# Fitting a two-helix minibinder to a DJ-1/PfpI domain

The target was a DJ-1/PfpI domain-containing protein, possibly represented here by just one of its domains. The site was a helical surface mixing hydrophobic and charged side chains, bordered by loops.

Target sequence: MGLESKTVAIIAADEFEDIELEFPLLRLSEEGADILLVPVEGGLHTRPFCESKPVTGRFGTPMPPMVMEEGNRYESRTLEELKLDEIDCILIPGGFSPDQLRVNSDVIKLVSKAHKQGKLIAAICHGPQLLIEADIVDGRKVTSYEAVKTDLINAGGEYVDEPMVKDGNILTSRVPDDLPQFCQEIAEALSE

The binder had 64 residues and met this surface with two helices.

Starting binder: RRSRERIIELLTYMFFQRLSVAFEELYELKNSKDYNEDTEREFIKRDFIKTLRYFKYLLKLLGF

All structures and outcomes here were computed, so they are a model's predictions of binding rather than measurements. Each candidate was built on the working design, the best so far, and compared with it.

## The hydrophobic patch and the acid beside it

The first candidate combined Leu10Met and Leu61Ile and was a poorer predicted binder. Binder Leu10, in helix 1, had rested on target Leu26, while binder Leu61, in helix 2, had covered the target's Ile19, Phe23 and Pro180. Both replacements stayed hydrophobic, yet the model could no longer place the binder reliably. Shape may have mattered, though neither substitution could be blamed individually.

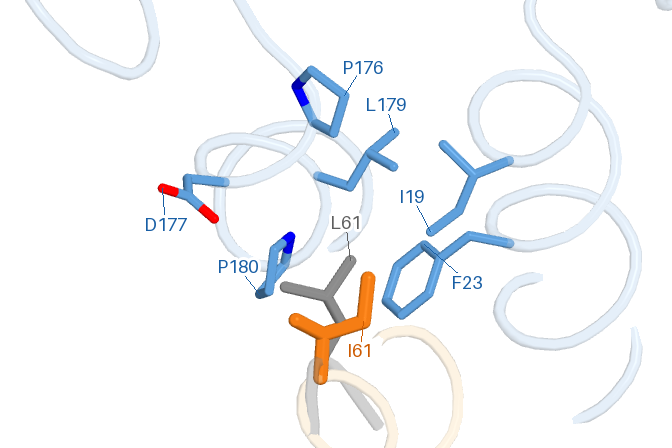
Leu61Ile beside target Ile19, Phe23 and Pro180, with the old side chain in gray, the new one in orange and target residues in blue. In every panel, a dashed line is a polar contact in that particular model; the description keeps to bonds found in a majority of the models.

Arg1Glu, Tyr13Ile, Arg18Glu and Leu61Tyr together were predicted to impair binding. Binder Arg18, in helix 1, had formed a salt bridge with target Glu22 and hydrogen bonds to target Thr61 and the Phe59 backbone. Putting an acid opposite Glu22 was a plausible source of repulsion. However, binder Tyr13 had also been lying against target Met68, and with several changes and an uncertain pose, the cause stayed open.

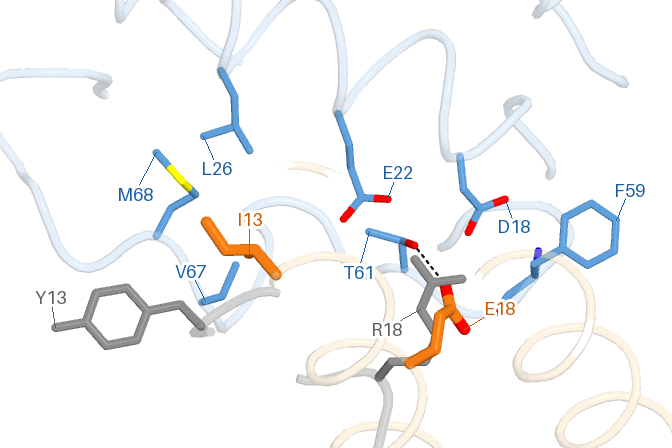
Arg18Glu and Tyr13Ile with target Glu22, Phe59, Thr61 and Met68.

## Along the first helix

Leu29Lys was predicted to improve binding, and it entered the working design. Neither side chain made steady contact with the target from this helix 1 position. Elsewhere, binder Arg4 gained a salt bridge to target Glu30, and binder Leu62 came to rest on target Leu26. Lysine generally suits solvent better than leucine does, but the local contacts did not explain the gain.

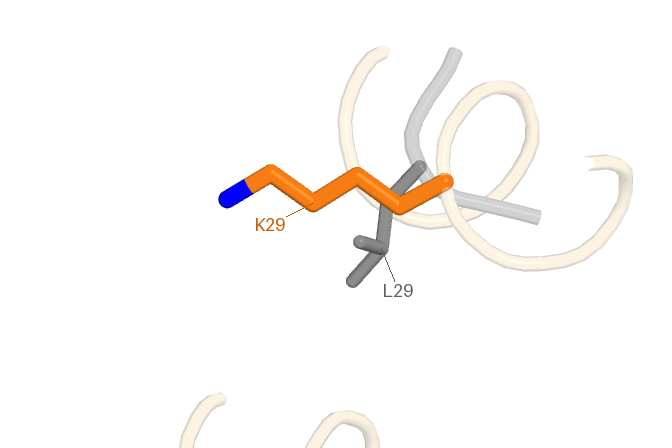
Leu29Lys, with no target residue near enough to be drawn.

A candidate carrying Arg6Tyr, Glu9Asn, Gln17Met and Leu61Phe was far inferior by the score. Binder Arg6 had paired with target Glu69, and binder Gln17 had hydrogen-bonded to the backbone of target Pro65. Tyrosine lacks the charge for the first job, and methionine lacks a donor for the second. Phenylalanine also added bulk facing the target's hydrophobic patch. No dependable pose emerged to separate these possibilities.

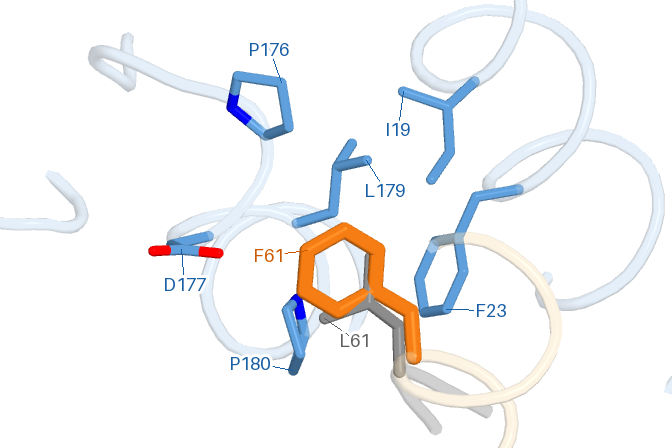
Leu61Phe near target Ile19, Phe23 and Pro180.

Pairing Arg4Tyr with Gln17Trp was expected to hurt. Binder Tyr4 found no lasting partner, where arginine had bridged to target Glu30. Binder Trp17 exchanged the hydrogen bond to the target's Pro65 backbone for one to its Gly60 backbone, and leaned on target Pro62. Meanwhile, binder Leu11 and Met14 both came away from target Leu26. The new contacts apparently did not repay the losses.

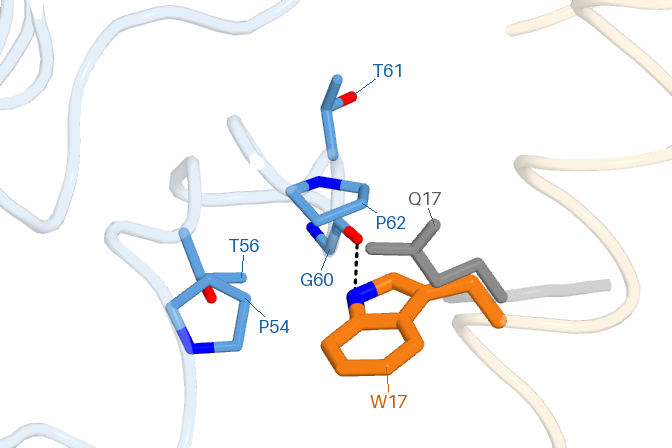
Gln17Trp near target Gly60 and Pro62, with the old binder laid onto the new pose.

## The second helix and the binder's termini

Glu9Asp, Arg18Val, Leu58Phe and Leu62Met were jointly predicted to destabilize the complex. Binder Leu58 and Leu62, near the end of helix 2, had shared target Phe23, with the former also reaching target Ile19 and the latter target Leu26 and Arg27. Reshaping both may have disturbed that fit, and valine was much too short to follow binder Arg18 to the target's Phe59 loop. The modelled placement became unreliable.

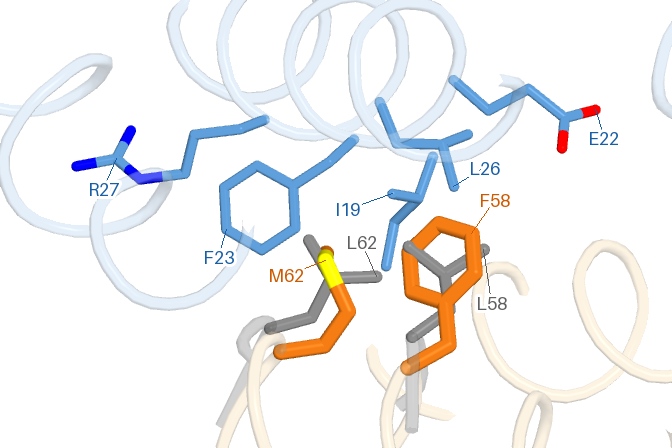
Leu58Phe and Leu62Met facing target Ile19, Phe23, Leu26 and Arg27.

The combination of Ile7Glu, Leu10Thr, Tyr54Met and Tyr57Asn was a much poorer predicted binder. In helix 2, binder Tyr54 had packed and hydrogen-bonded against the target's Asp18, Ile19 and Glu22. Binder Tyr57 had lain on target Ile19 and Pro176 while hydrogen-bonding to Asp177. Both rings were removed, and the new binder Glu7 put an acid where isoleucine had touched target Glu30. Any of these could have contributed, and the pose was left unresolved.

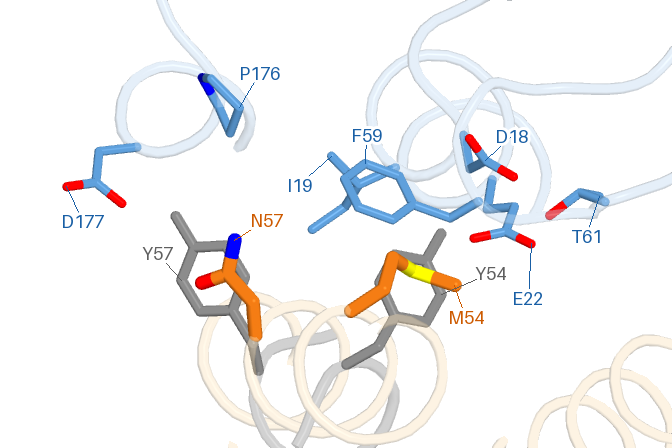
Tyr54Met and Tyr57Asn with target Asp18, Ile19, Glu22, Pro176 and Asp177.

Arg1Lys left predicted binding about the same and was not kept. In the N-terminal loop, binder Arg1 had touched target Glu31 and hydrogen-bonded through its backbone to target Glu4. Lysine held no steady contact, although binder Arg18 regained its salt bridge to target Glu22. The first residue's contacts seemed to count for little.

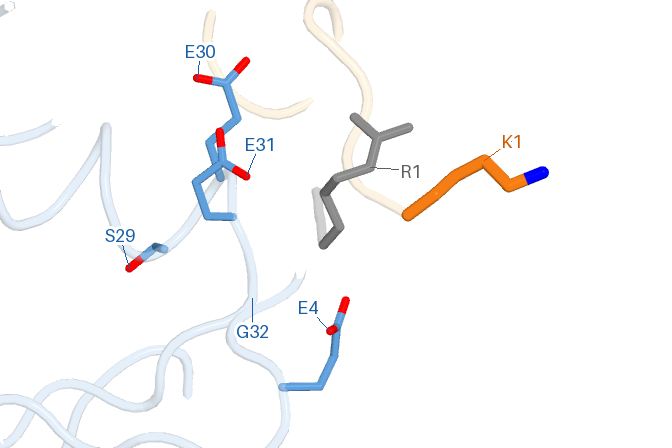
Arg1Lys near target Glu4, Glu30 and Glu31.

Tyr57Val with Leu62Asp was inferior by the score, and the model settled on no clear arrangement. Valine could not reproduce the hydrogen bonds from binder Tyr57 to target Asp177. Aspartate put a charge where binder Leu62 had met target Phe23 and Leu26. Target Arg27 was a possible partner for it, but burying an acid against hydrophobic side chains is usually costly.

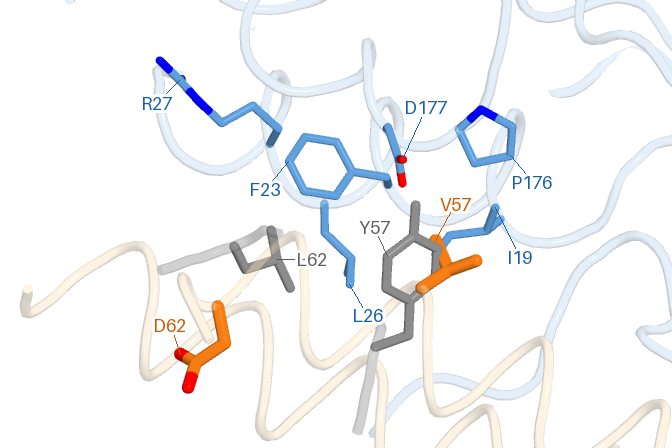
Tyr57Val and Leu62Asp with target Ile19, Phe23, Leu26, Arg27 and Asp177.

Leu62Ile, on its own, was predicted to impair binding severely. The binder's leucine had nestled against target Phe23, Leu26 and Arg27, whereas the isoleucine version could not be positioned with confidence. The two residues are isomers, but isoleucine branches closer to the backbone and is less comfortable in a helix. This suggested that the position needed a particular shape as well as hydrophobicity.

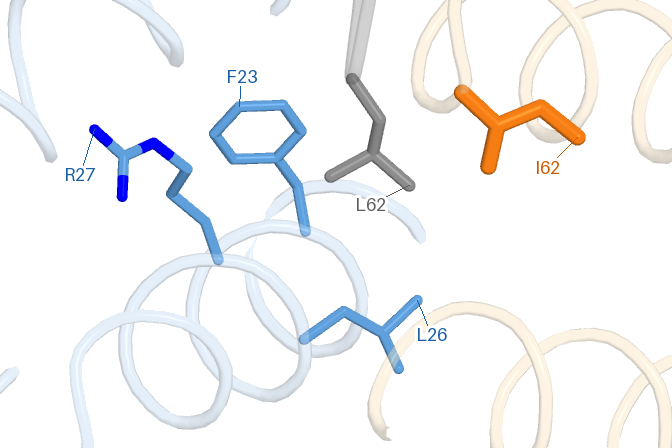
Leu62Ile beside target Phe23, Leu26 and Arg27, with the variant laid onto the earlier design's pose.

Lys50Ile and Tyr54Phe together were expected to hurt a great deal. Binder Lys50 had only grazed target Phe59. Phenylalanine preserved the ring of binder Tyr54 but removed the hydroxyl that could bond to target Glu22 and the nearby backbone. A purely nonpolar group may have suited this acidic spot badly, though the lysine's replacement could also have been responsible. No trustworthy pose was available to decide.

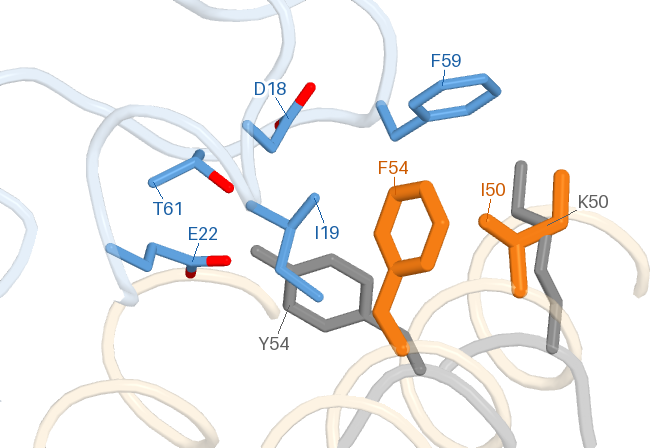
Tyr54Phe and Lys50Ile with target Asp18, Ile19, Glu22 and Phe59.

## The rim around target Glu30

Arg2Leu with Leu11Ala gave a far better predicted binder, which became the working design. Binder Leu2 kept the backbone hydrogen bond to target Glu30 and added packing against the target's Ser29, Glu30 and Arg73. Leucine could cover the nonpolar stems of those side chains without bringing a positive charge near Arg73.

Binder Ala11 only brushed target Leu26, where leucine had packed against it. The smaller residue may have let helix 1 settle differently: binder Met14 reached target Pro65, and binder Arg18 bridged to target Glu22 while losing its hold on Gly60 and the Phe59 backbone. The credit belonged to the two substitutions jointly.

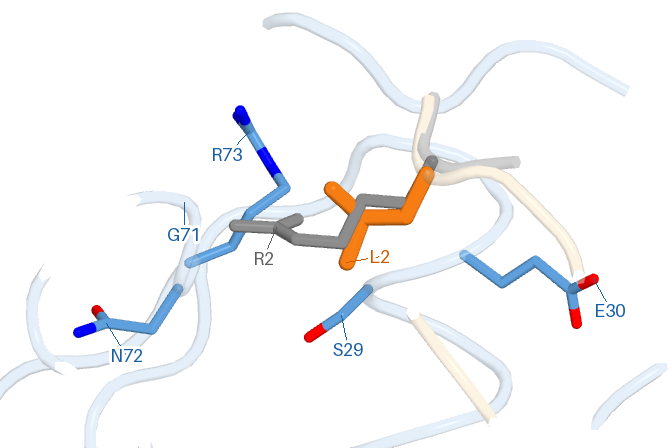
Arg2Leu beside target Ser29, Glu30 and Arg73.

Arg6Lys made little difference to the score and was set aside. Binder Arg6, early in helix 1, had been donating a hydrogen bond to the backbone of target Glu70, which the shorter lysine scarcely reached. That bond appeared dispensable, at least with the positive charge retained.

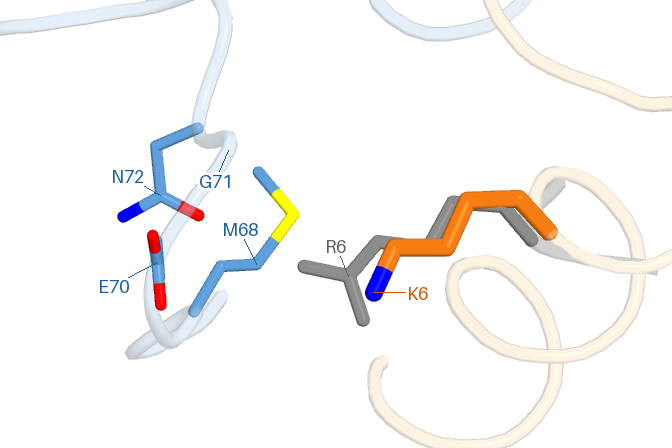
Arg6Lys near target Glu70 and the neighboring loop residues.

Arg4Asn was predicted to destabilize the complex greatly. Binder Arg4 had lain along target Glu30 and formed a salt bridge with it, despite the like charge of target Arg27 nearby. The short, neutral asparagine made only glancing contact, and binder Arg1 and Gln17 also lost hydrogen bonds to the target. Together with the earlier tyrosine variant, this suggested that the salt bridge helped hold helix 1 in place.

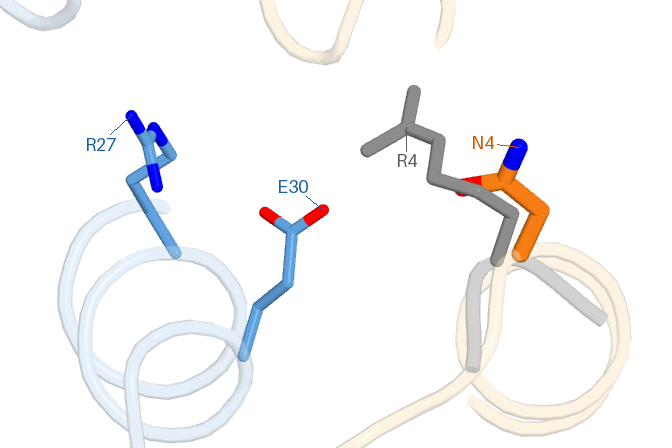
Arg4Asn with target Arg27 and Glu30.

## Both helices across the central surface

Leu62Tyr was far inferior by the score. Binder Leu62 had been packing against target Phe23 and Leu26, with its backbone hydrogen-bonded to target Arg27. With the larger, polar-tipped ring, the model found no convincing placement. Since isoleucine had also fared badly, and methionine and aspartate had appeared only in poorer combinations, a close fit to leucine was the simplest interpretation.

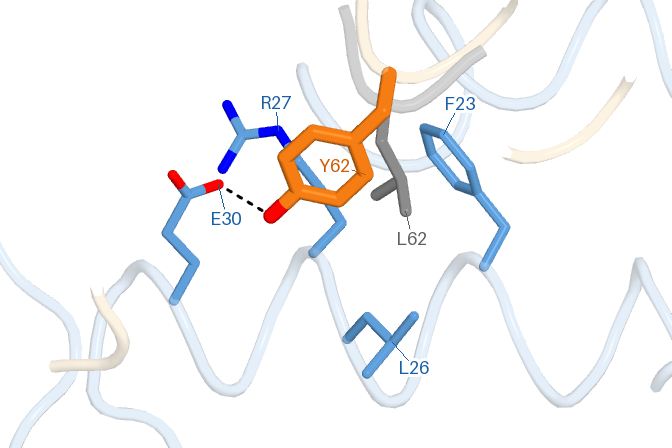
Leu62Tyr facing target Phe23, Leu26 and Arg27.

Arg1Ser, Met14Phe, Val21Ile and Tyr54Gln together were expected to help, and all were carried forward. Binder Phe14 covered the same target residues as methionine had, Glu22, Leu25, Leu26 and Pro65, but with a broader, more rigid surface. Binder Ile21 reached target Pro62, while binder Ser1 gave up a salt bridge to target Glu31 and touched the rim only lightly.

Binder Gln54 abandoned the tyrosine's contacts with target Asp18, Ile19 and Glu22 and lay against target Phe59. Binder Leu58 now touched target Glu22, and binder Leu61 reached target Leu179. Tyrosine was therefore replaceable in this setting. Glutamine retained a polar tip, unlike the methionine and phenylalanine tried earlier, but none of those substitutions was tested alone.

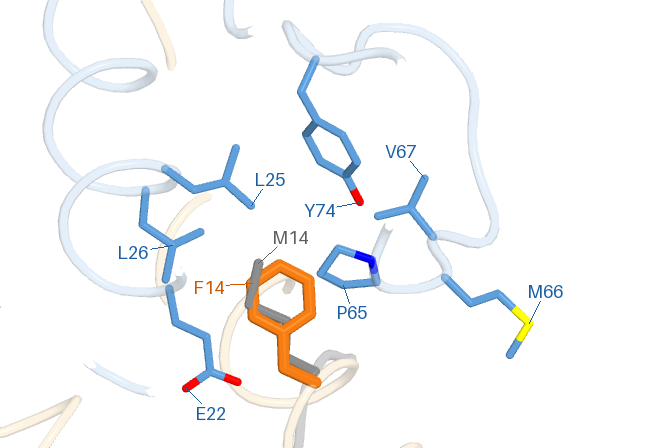
Met14Phe among target Glu22, Leu25, Leu26 and Pro65.

Ile7Val was predicted to be roughly neutral, so isoleucine stayed. The smaller valine kept contact with target Glu30 but no longer reached target Leu26. Binder Leu2 meanwhile gained packing on target Glu30 and a backbone hydrogen bond to target Ser29, which may have offset the loss.

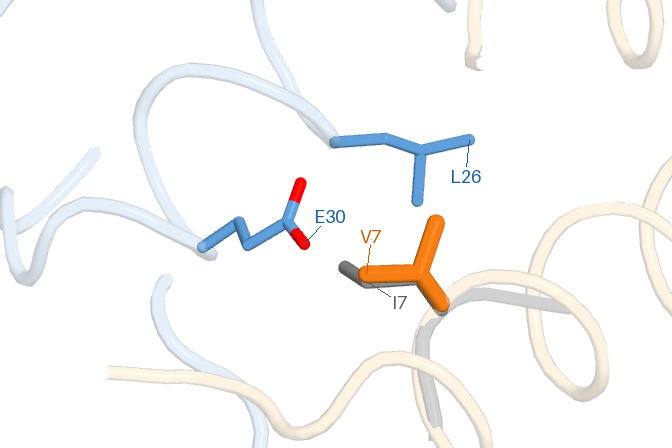
Ile7Val beside target Leu26 and Glu30.

Thr51Asn was superior by the score and joined the working design. Binder Thr51, in helix 2, had no steady partner, and asparagine merely skimmed target Phe59. Binder Arg18 gained packing against that ring, while binder Leu58 lost contact with target Leu26. A small adjustment around the loop was possible, but the contacts offered no clear explanation.

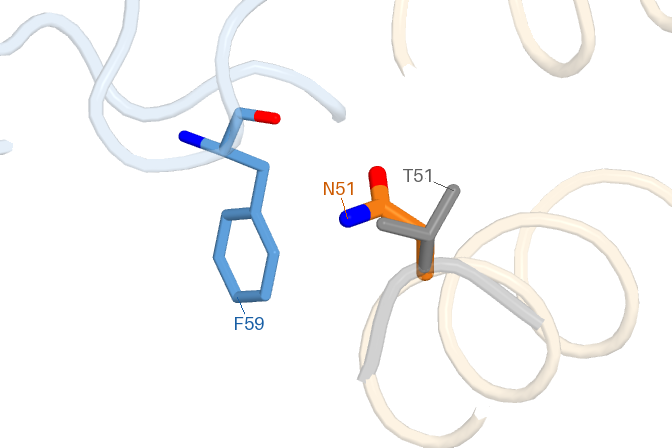
Thr51Asn near target Phe59.

## The whole interface

That candidate was the best overall, a far better predicted binder than the start, with a confidently modelled interface. It carried Arg1Ser, Arg2Leu, Leu11Ala, Met14Phe, Val21Ile, Leu29Lys, Thr51Asn and Tyr54Gln. In this structure, binder Lys29 rested on target Phe49, and binder Glu25 formed a salt bridge with target Arg47.

Final binder: SLSRERIIELATYFFFQRLSIAFEELYEKKNSKDYNEDTEREFIKRDFIKNLRQFKYLLKLLGF

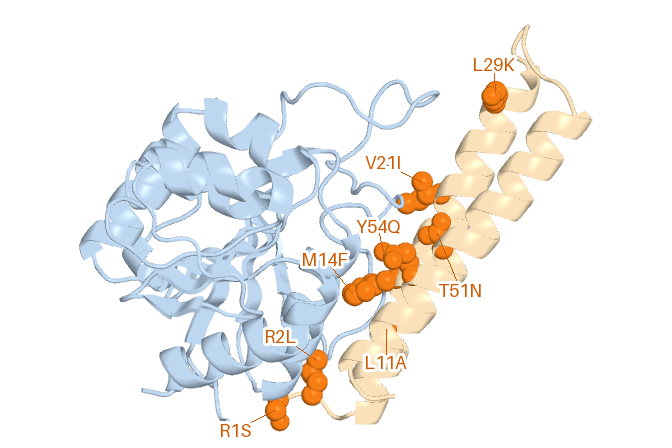
The whole final complex, with the target in pale blue, the binder in pale orange and side chains that differ from the start as orange spheres.

The predictions favored well-shaped hydrophobic cover over the target's Ile19, Phe23 and Leu26. Leucine at binder position 62 had the clearest support, alongside the retained leucines at 10, 58 and 61, phenylalanine at 14 and a modest aliphatic residue at 7. At the edges, the best design used binder Leu2 against target Ser29 and Arg73, paired with a small Ala11, and binder Ile21 against target Pro62.

Among polar contacts, the predictions most clearly favored binder Arg4 opposite target Glu30. Evidence from combined substitutions also supported keeping binder Arg18 for target Glu22, Tyr57 for target Asp177, Gln17 for the target's loop backbone, and a polar tip at position 54. Lysine at binder position 29 and asparagine at 51 each helped for less obvious reasons, while positions 1 and 6 tolerated conservative changes. The predictions argued against reshaping binder Leu62 or removing the charge at position 4 and, more tentatively, against placing acids opposite the target's glutamates or on its hydrophobic patch.